The target is protein phosphatase 1 regulatory subunit 7 from Pseudovibrio denitrificans, possibly a single domain of it: MQLNIVNFPFQNLEKIMELKLLERLQLSSRKLIDLNGIENLHNLVELDIANSPKLECLLKLDECKLLESVIFNSCKKISDLSALGALPKLKKAHFIDCGKIKSLEPLVNSNLLEEIIFTGDTIIEDGNISPLTSITQIKKAALAKRRHYTHTADEVIS

The starting design is a 93-residue minibinder: QDKDFNRIDIDVPEDQFDLAMKILKIAEKVAEKIKKKTPFNKEEMKAFLDDLLKDDDVKSVLESLNDLIDQGKSDEVIAIFELLLQLFSSLFR

The predicted pose of the binder on its target:
Amino acid sequence: MQLNIVNFPFQNLEKIMELKLLERLQLSSRKLIDLNGIENLHNLVELDIANSPKLECLLKLDECKLLESVIFNSCKKISDLSALGALPKLKKAHFIDCGKIKSLEPLVNSNLLEEIIFTGDTIIEDGNISPLTSITQIKKAALAKRRHYTHTADEVIS
Amino acid sequence: QDKDFNRIDIDVPEDQFDLAMKILKIAEKVAEKIKKKTPFNKEEMKAFLDDLLKDDDVKSVLESLNDLIDQGKSDEVIAIFELLLQLFSSLFR
């Protein structure tokens, strides 16, 4: 099942936790703060969250063991990517027009990553792109041009 | 072959969200049974319909629709029918 929820009116995902067959979730929310409840969505392959300015905490996302794609657009409070680093099947990570991401270090062992996008207003705060240089599967990368970045997008593409 | 374009779109007020989620849960149960037993014989079809009519989520949705009708909340009832149209379209594409 593929679901798109516009104007999701809750602070977490507990209201959708019973949709066990959900494979693709797209949502936008002015109220969402964390992903609590997502640990029940065991069939989730793609998560796409847009226009969610209060979303800060990505904890529990690592319980979605089939997750291959995470897409965040205009989610200004996301800063800690630790939950993404524990995803065993992660292939795509997009952060478009997001805020200040502290570090890419959580992704150093995300060895199946094929596609990385950190564009628009998204800033890698420490500028350290080196965690991505060891990932041999990266075929598509886009980074905003930032003077403090240690590498370009072309330098992480294998 | 792939159902990537059969997306269900939800845009409902907070007080209708629980009803919308119950409808989606019923749709998951129906879709799962259709995929596993296609084609149905007559006895299987009747047993499926009997089980559906006894389902607690189905009973809860019907009670909620009846309450909305009794309260004269026609816009909310129309929104539920719009959701049902999306689910029907998604199941048969």
């Amino acid at each position: 099942m593929q679901l798109n929820i516009v104007n999701f009116p809750f602070q977490n995902l507990e209201k959708i936790m019973e949709l066990k067959l959900l494979e693709r979730l797209q949502l936008s929310s002015r109220k969402l703060i964390d992903l609590n409840g997502i640990e029940n969505l065991h069939n989730l392959v793609e998560l796409d969250i847009a226009n969610s300015p209060k979303l800060e905490c990505l904890l529990k996302l690592d319980e979605c063991k089939l997750l291959e794609s995470v897409i965040f657009n205009s989610c200004k409070k996301i800063s800690d990517l630790s939950a993404l680093g524990a995803l065993p099947k992660l292939k795509k990570a997009h952060f478009i027009d997001c805020g200040k991401i502290k570090s890419l270090e959580p992704l150093v062992n995300s060895n199946l990553l094929e596609e990385i996008i950190f564009t628009g207003d998204t800033i890698i705060e420490d500028g350290n792109i080196s965690p991505l240089t060891s990932i041999t599967q990266i075929k598509k990368a886009a980074l905003a041009k930032r003077r403090h970045y240690t590498h370009t997008a072309d330098e992480v593409i294998s | 072959q792939d159902k990537d374009f059969n997306r269900i779109d939800i845009d409902v007020p907070e007080d209708q969200f629980d009803l919308a989620m119950k409808i989606l849960k019923i749709a998951e149960k129906v879709a799962e049974k259709i995929k596993k037993k296609t084609p149905f014989n007559k006895e299987e079809m009747k047993a499926f319909l009997d089980d559906l009519l006894k389902d607690d989520d189905v009973k809860s949705v019907l009670e909620s629709l009846n309450d909305l009708i009794d309260q004269g909340k026609s816009d909310e009832v129309i929104a539920i029918f719009e959701l049902l149209l999306q689910l029907f379209s998604s199941l048969f594409r």

The site lies at the target's N-terminal end. A binder strand, Ile8 to Ile10, pairs through backbone hydrogen bonds with target Gln2, Asn4 and Val6. The binder's first helix covers the adjoining, largely hydrophobic surface, from target Pro9 and Phe10 to Leu19 and Leu21, and forms salt bridges with target Lys15 and Glu18.

All structures here are computed, and the effect of each swap is inferred from those predictions rather than measured. Each design is built on and compared with the baseline, the best design so far.

## Design 1: K25A

Lys25, on the binder's first helix, forms a salt bridge with target Glu18. Swapping it for alanine is predicted to weaken binding. Ala25 only grazes target Leu19 and cannot pair with a carboxylate, so the lost charge pair is the likely cost. Lys25 stays.

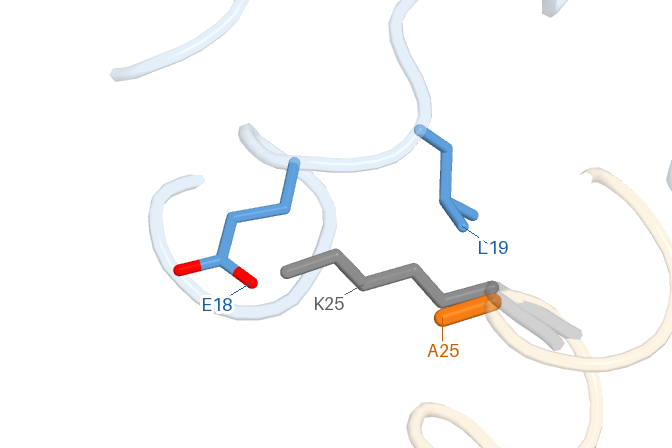
K25A beside target Glu18 and Leu19, with the old side chain gray, the new one orange and target residues blue. Only one of the repeated predictions is pictured each time, with dashes for its possible hydrogen bonds; the text counts only contacts that most of the models share.

## Design 2: I10V

Binder Ile10 rests against target Leu3 and Ile5 while its backbone bonds to Asn4 and Val6. With valine, predicted binding is about the same. Val10 loses Leu3 but keeps Ile5 and the backbone bonds, suggesting that a smaller branched residue supports the strand equally well. The baseline stands.

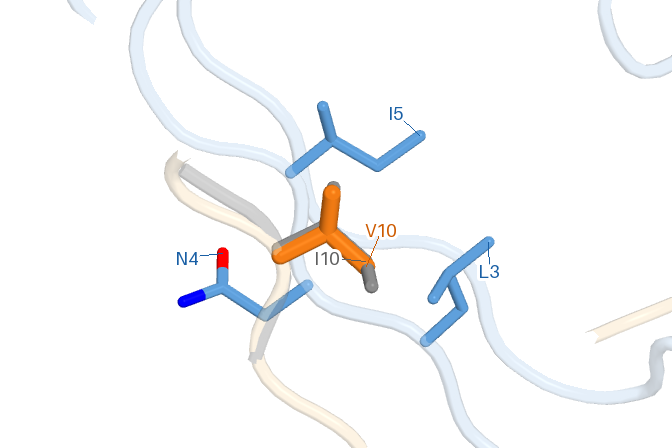
I10V with target Leu3, Asn4 and Ile5.

## Design 3: R7T

Arg7, in the loop before the binder's strand, touches target Gln2 and Asn4 and hydrogen-bonds to Gln26. The predicted effect of threonine is neutral. Thr7 gives up that bond and lies against target Gln2, Leu3 and Asn4, perhaps an even trade. The swap is not adopted.

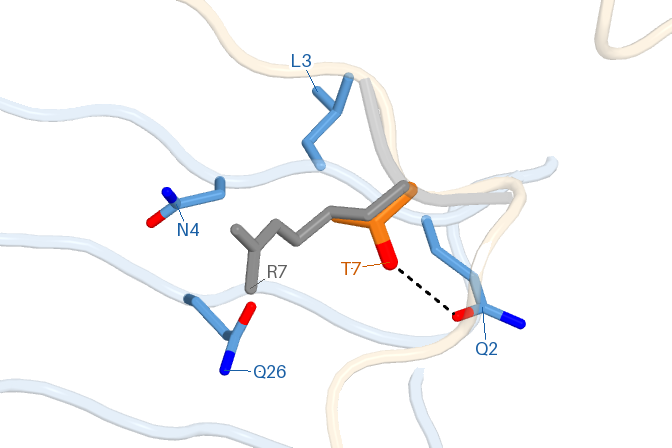
R7T with target Gln2, Leu3, Asn4 and Gln26.

## Design 4: I10M, F17L, E28K, E32S

Strand residue Ile10 changes along with three helix residues. Binder Phe17 nestles among target Ile5, Phe8, Pro9, Phe10, Lys15 and Ile16. Binder Glu28 touches target Met1, Leu19 and Leu21 and bonds to the backbone of Leu21, a residue that binder Glu32 also contacts.

Predicted binding is far weaker, and the design is dropped. The binder cannot be placed reliably, so there are no new contacts to read. Losing the aromatic ring and reversing a charge are both plausible causes.

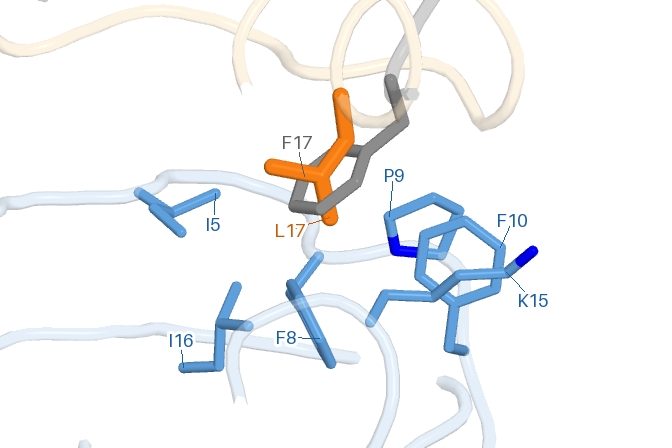
F17L with target Ile5, Phe8, Pro9, Phe10, Lys15 and Ile16.

## Design 5: L24V

Leu24, midway along the binder's helix, meets target Leu3 and Leu19. Valine leaves predicted binding essentially unchanged. Val24 touches target Met1 and Leu19, and binder Ile8 also reaches Met1, so the hydrophobic packing seems to be redistributed. Leu24 stays.

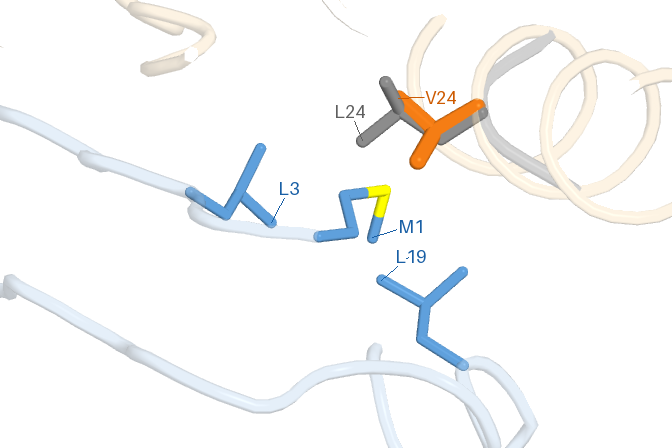
L24V with target Met1, Leu3 and Leu19.

## Design 6: I10V, E28D, K35R, L91I

These conservative swaps affect binder Ile10 in the paired strand, Glu28 by the target's Leu21 loop, and Lys35 and Leu91, which make no lasting contact. The predicted effect is neutral, and the baseline stands.

Val10 behaves as before, and Asp28 keeps glutamate's packing partners while bonding to the backbone of target Lys20 and Leu21. Arg35 brushes target Leu21, and Ile91 remains uninvolved. Binder Glu14 loses target Phe10, and binder Phe17 loses Lys15 and Ile16, shifts that are apparently tolerated or offset.

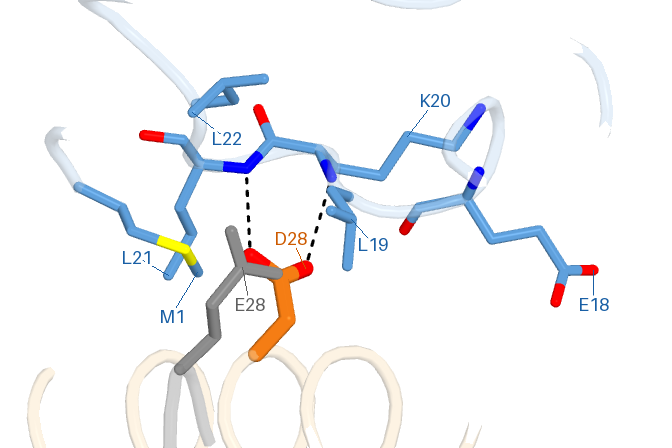
E28D with target Met1 and Glu18 through Leu22.

## Design 7: M21Y

Met21, on the binder's helix, lightly touches target Lys15, Ile16 and Leu19. Tyrosine is predicted to diminish binding. Tyr21 packs against those residues and bonds to the Lys15 backbone, while binder Ile8 gains target Met1. However, binder Ile10, Glu14 and Phe17 lose target Ile5, Phe10 and Ile16, respectively. The bulky ring may win its contacts by displacing its neighbors. Met21 stays.

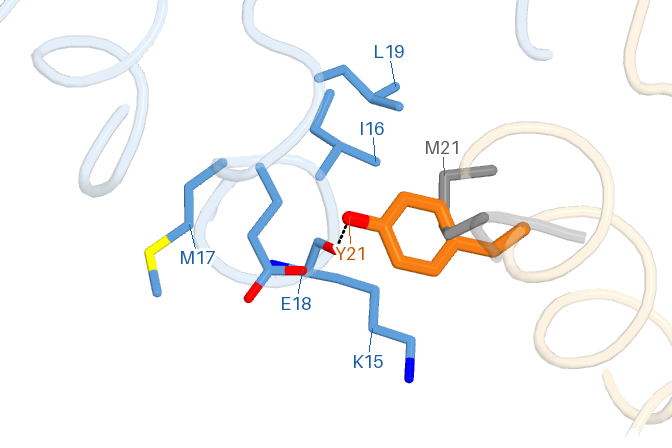
M21Y with target Lys15 through Leu19.

## Design 8: E28I

This swap removes the carboxylate of binder Glu28, which bonds to the target's Leu21 backbone and lies against Met1, Leu19 and Leu21. Predicted binding is about the same. Ile28 retains only target Met1, which binder Ile8 now touches too, and binder Glu14 and Phe17 lose the same contacts as in design 6. The contacts do not explain this tolerance, but the hydrogen bond appears dispensable. The baseline keeps Glu28.

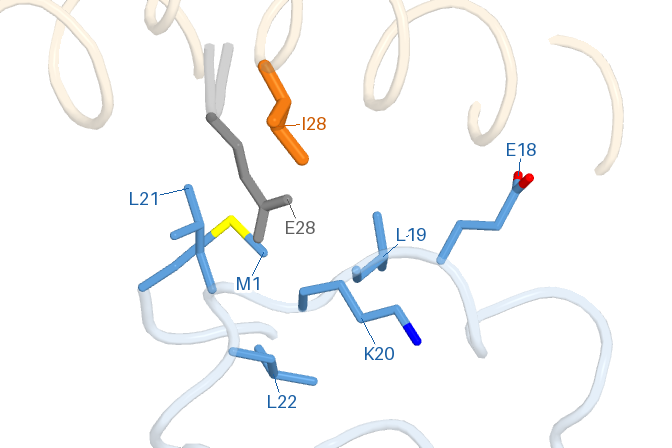
E28I with target Met1 and Glu18 through Leu22.

## Design 9: R7T, I10V, K29R, A31M

Binder Arg7 and Ile10 both lie along the target's strand, whereas helix residues Lys29 and Ala31 have no stable contact. Together the swaps are predicted to strengthen binding, and all four enter the baseline.

Thr7 and Val10 repeat their earlier contacts, Arg29 stays off the target, and Met31 reaches target Met1. Since R7T and I10V are each neutral alone, the added hydrophobic contact is an attractive explanation, although no design isolates it.

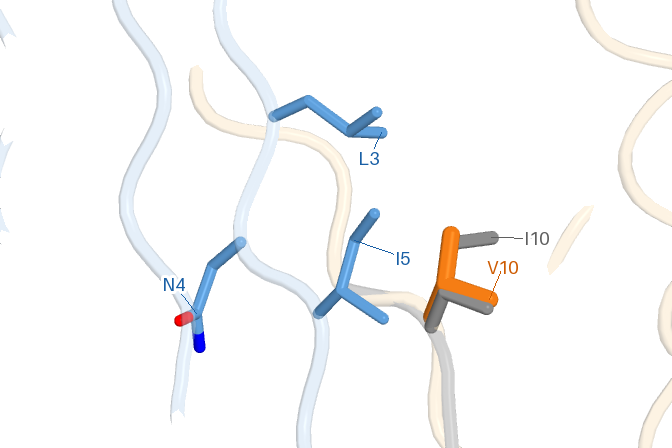
I10V with target Leu3, Asn4 and Ile5.

## Design 10: N6H, L24R, A27G, E32R

Binder Asn6 and Ala27 graze target Gln2 and Met1, respectively. Binder Leu24 covers target Leu3 and Leu19, and Glu32 meets target Leu21. The predicted effect is strongly negative, and the swaps are discarded.

His6 and Gly27 make no steady contact. Both arginines keep the old packing partners, Arg24 adds a bond to the target's Gln2 backbone, and binder Asp9 gains target Val6. Yet binder Thr7 and Ile8 lose target Leu3, and Ile8 loses its backbone bond to Gln2. A long, charged residue among leucines may disturb the strand pairing, and glycine may loosen the helix.

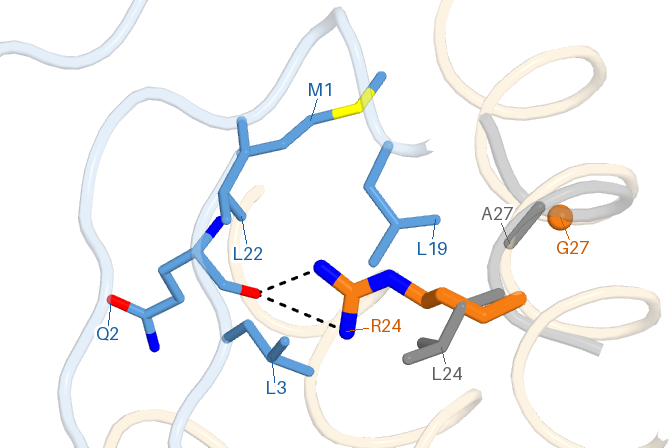
L24R and A27G with target Met1, Gln2, Leu3, Leu19 and Leu22.

## Design 11: Q16A

Gln16, early in the binder's helix, has no persistent target contact. Alanine is predicted to boost binding and joins the baseline. Ala16 does not engage the target either, so contacts cannot explain the gain. Alanine favors helices and might steady the turn carrying binder Phe17.

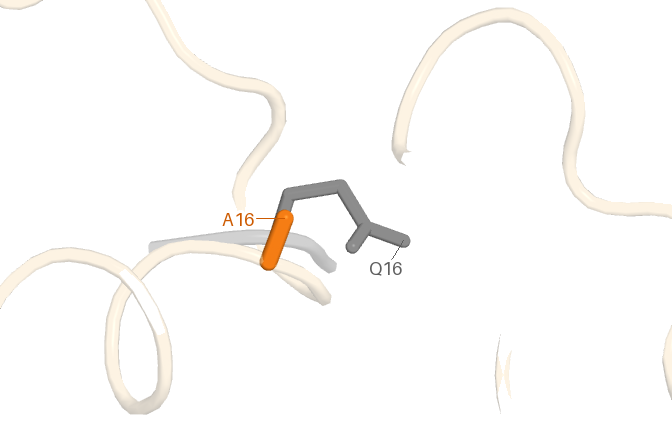
Q16A, with no target residue close enough to be drawn.

## Design 12: D9N

Asp9, in the binder's strand, hydrogen-bonds to target Asn4. With asparagine the predicted effect is positive, and the swap is carried forward. Asn9 bonds to the same partner, leaving the reason unclear. A neutral amide may suit this spot because it is less costly than a carboxylate to shield from water.

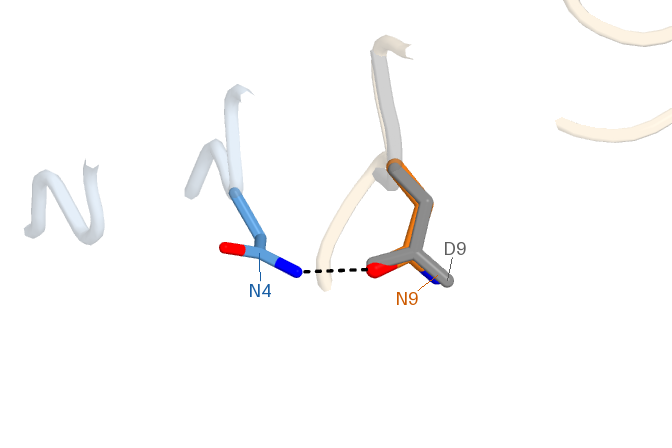
D9N with target Asn4.

## Design 13: E14H, F17Y, L24A, E28K

These swaps run along the binder's helix. Glu14 and Phe17 share target Pro9 and Phe10, Leu24 meets target Leu3 and Leu19, and Glu28 now bonds to the backbone of target Lys20, Leu21 and Leu22. The set is predicted to weaken binding greatly and is dropped. No dependable bound arrangement emerges. Reduced packing at position 24 or a positive charge at 28 could contribute, but the effects cannot be separated.

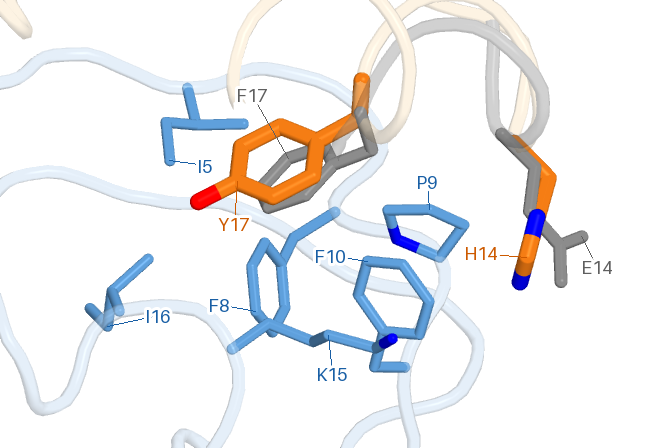
F17Y and E14H with target Ile5, Phe8, Pro9, Phe10, Lys15 and Ile16.

## Design 14: E14K, F17Y, D18A, E28Y

Binder Glu14 and Phe17, by target Pro9, and Glu28, by target Leu21, change along with Asp18, the salt-bridge partner of target Lys15. Predicted binding is weaker, so the baseline stands.

Lys14 keeps target Pro9 and Phe10, but Tyr17 loses target Ile5, Lys15 and Ile16, and Ala18 forms no bridge. Tyr28 touches target Met1, Leu21 and Leu22 and bonds to the Leu21 backbone. Binder Thr7 gains target Asn4, while Glu32 loses target Leu21. A looser hold on the target's helix is a plausible cause.

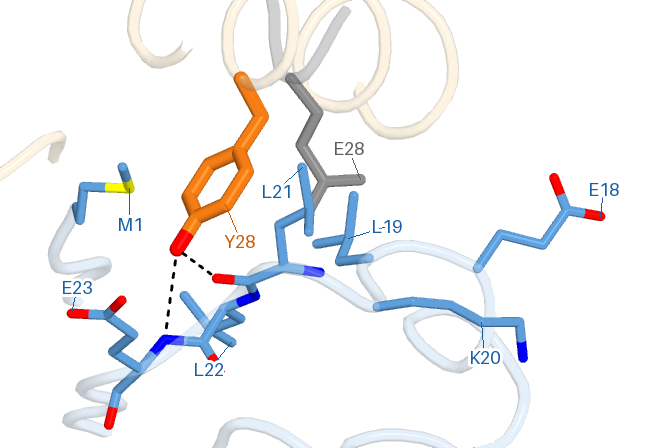
E28Y with target Met1 and Glu18 through Glu23.

## Design 15: I8L, E28A, M31F, E32K

Binder Ile8 pairs with target Gln2 and Asn4 and leans on Leu3, while binder Glu28, Met31 and Glu32 together cover target Met1 and Leu21. The swaps are predicted to diminish binding sharply, and none is kept. The binder's position is too uncertain to assign contacts. Leucine favors strands less than isoleucine, and altering strand and helix together may remove too much support.

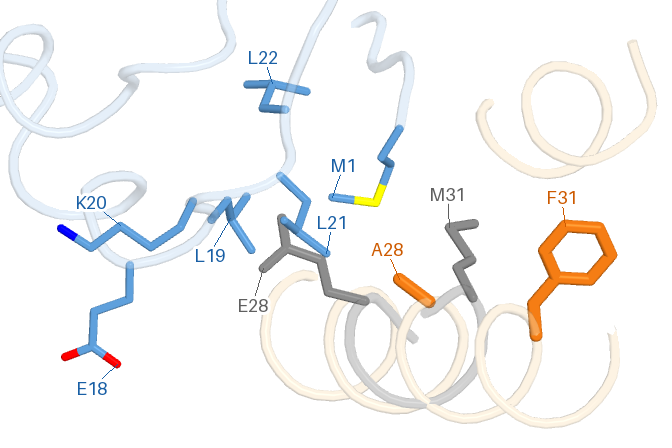
E28A and M31F, laid onto the earlier design's pose, with target Met1 and Glu18 through Leu22.

## Design 16: N9H, D11V, E14L, E28F

Binder Asn9 bonds to target Asn4, Asp11 touches target Val6, Glu14 meets target Pro9 and Phe10, and Glu28 bonds to the target's Leu21 loop. Predicted binding is much weaker, and the design is set aside.

The new residues largely keep their partners, with some added packing, but Phe28 cannot make the hydrogen bonds. Binder Phe17 and Met21 lose target Ile16, although Thr7 gains a bond to target Gln2 and Lys25 packs against target Glu18. Since E28I is neutral alone, the lost bonds are probably not the whole reason. Removing three acidic residues together may also matter.

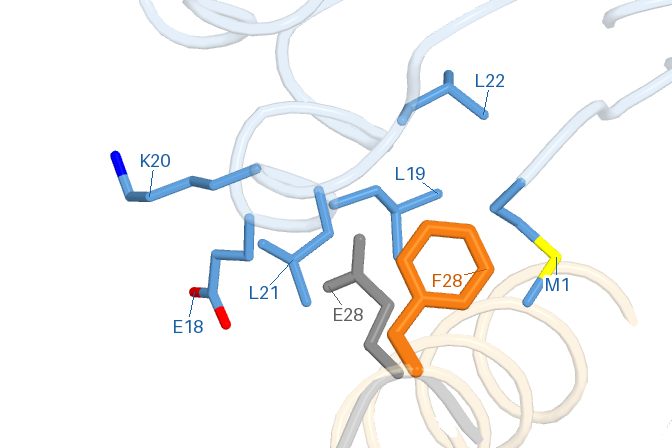
E28F with target Met1 and Glu18 through Leu22.

## Design 17: N6Q, V10D, F17L, E28G

Binder Asn6 skims target Gln2, Val10 rests on target Ile5, Phe17 fills the neighboring hydrophobic patch, and Glu28 holds the target's Leu21 loop. The predicted effect is strongly negative, leaving the baseline in place. The complex cannot be modelled with confidence. Aspartate likely suits a hydrophobic strand position poorly, leucine covers less surface than phenylalanine, and glycine tends to destabilize helices, so any of them could contribute.

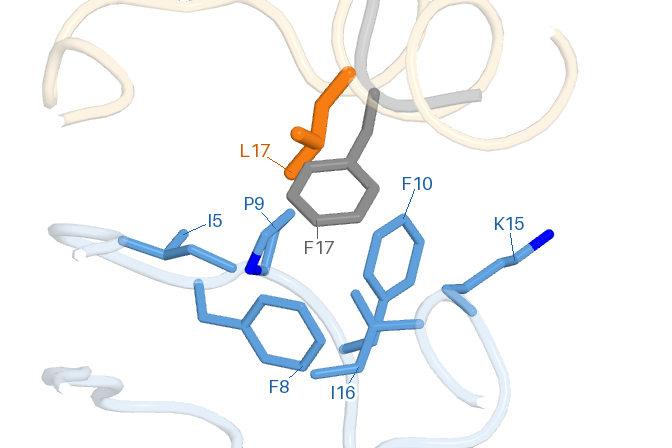
F17L with target Ile5, Phe8, Pro9, Phe10, Lys15 and Ile16.

## Design 18: L24F

Binder Leu24 sits against target Leu3 and Leu19. Enlarging it to phenylalanine is predicted to weaken binding. Phe24 additionally reaches target Met1 and Leu22, and binder Val10 and Met21 gain target Leu3 and Ile5, respectively. But binder Thr7 and Ile8 lose target Leu3, and Glu28 loses target Leu19. Because valine is tolerated here, crowding is the likely problem. Leu24 stays.

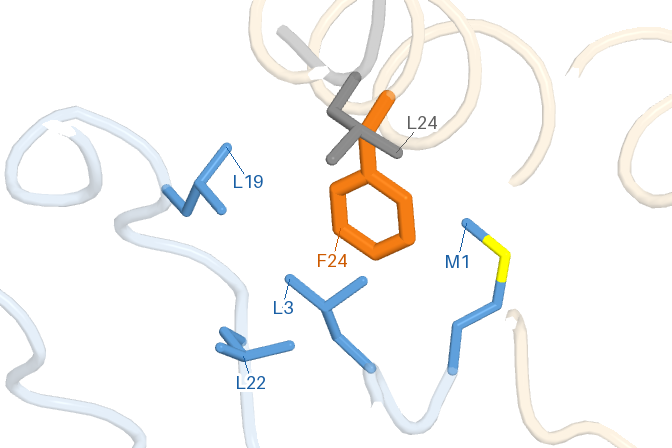
L24F with target Met1, Leu3, Leu19 and Leu22.

## What the predictions favor

The best design overall is design 12: QDKDFNTINVDVPEDAFDLAMKILKIAERVMEKIKKKTPFNKEEMKAFLDDLLKDDDVKSVLESLNDLIDQGKSDEVIAIFELLLQLFSSLFR

It carries R7T, D9N, I10V, Q16A, K29R and A31M. Its interface is modelled with confidence, and predicted binding is far stronger than at the start.

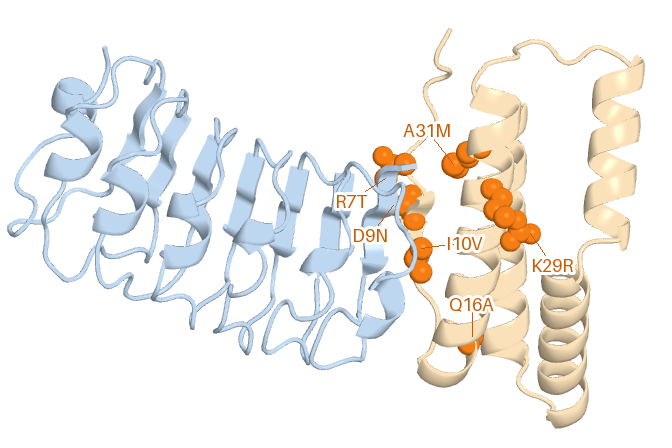
The final complex, target pale blue and binder pale orange, with side chains that differ from the start as orange spheres.

The predictions favor a binder strand paired with target Gln2 to Val6, with isoleucine at binder position 8, isoleucine or valine at 10, and asparagine over aspartate at 9.

On the binder's helix, they favor keeping Phe17 in the patch around target Phe8, though it is only ever swapped alongside other residues. Position 24 suits a modest aliphatic side chain, and 21 suits methionine over tyrosine. Binder Lys25 opposite target Glu18 is worth keeping, as, less certainly, is Asp18 opposite target Lys15. Binder Ala16 is favored without touching the target, and Met31 may help by covering target Met1. Position 28 accepts glutamate, aspartate or isoleucine.

The predictions disfavor aromatic bulk at binder positions 21 and 24 and the loss of Lys25. They also disfavor combinations that put charge at 10 or 24 or remodel several helix contacts at once. A larger side chain is best avoided when its new contacts come at its neighbors' expense.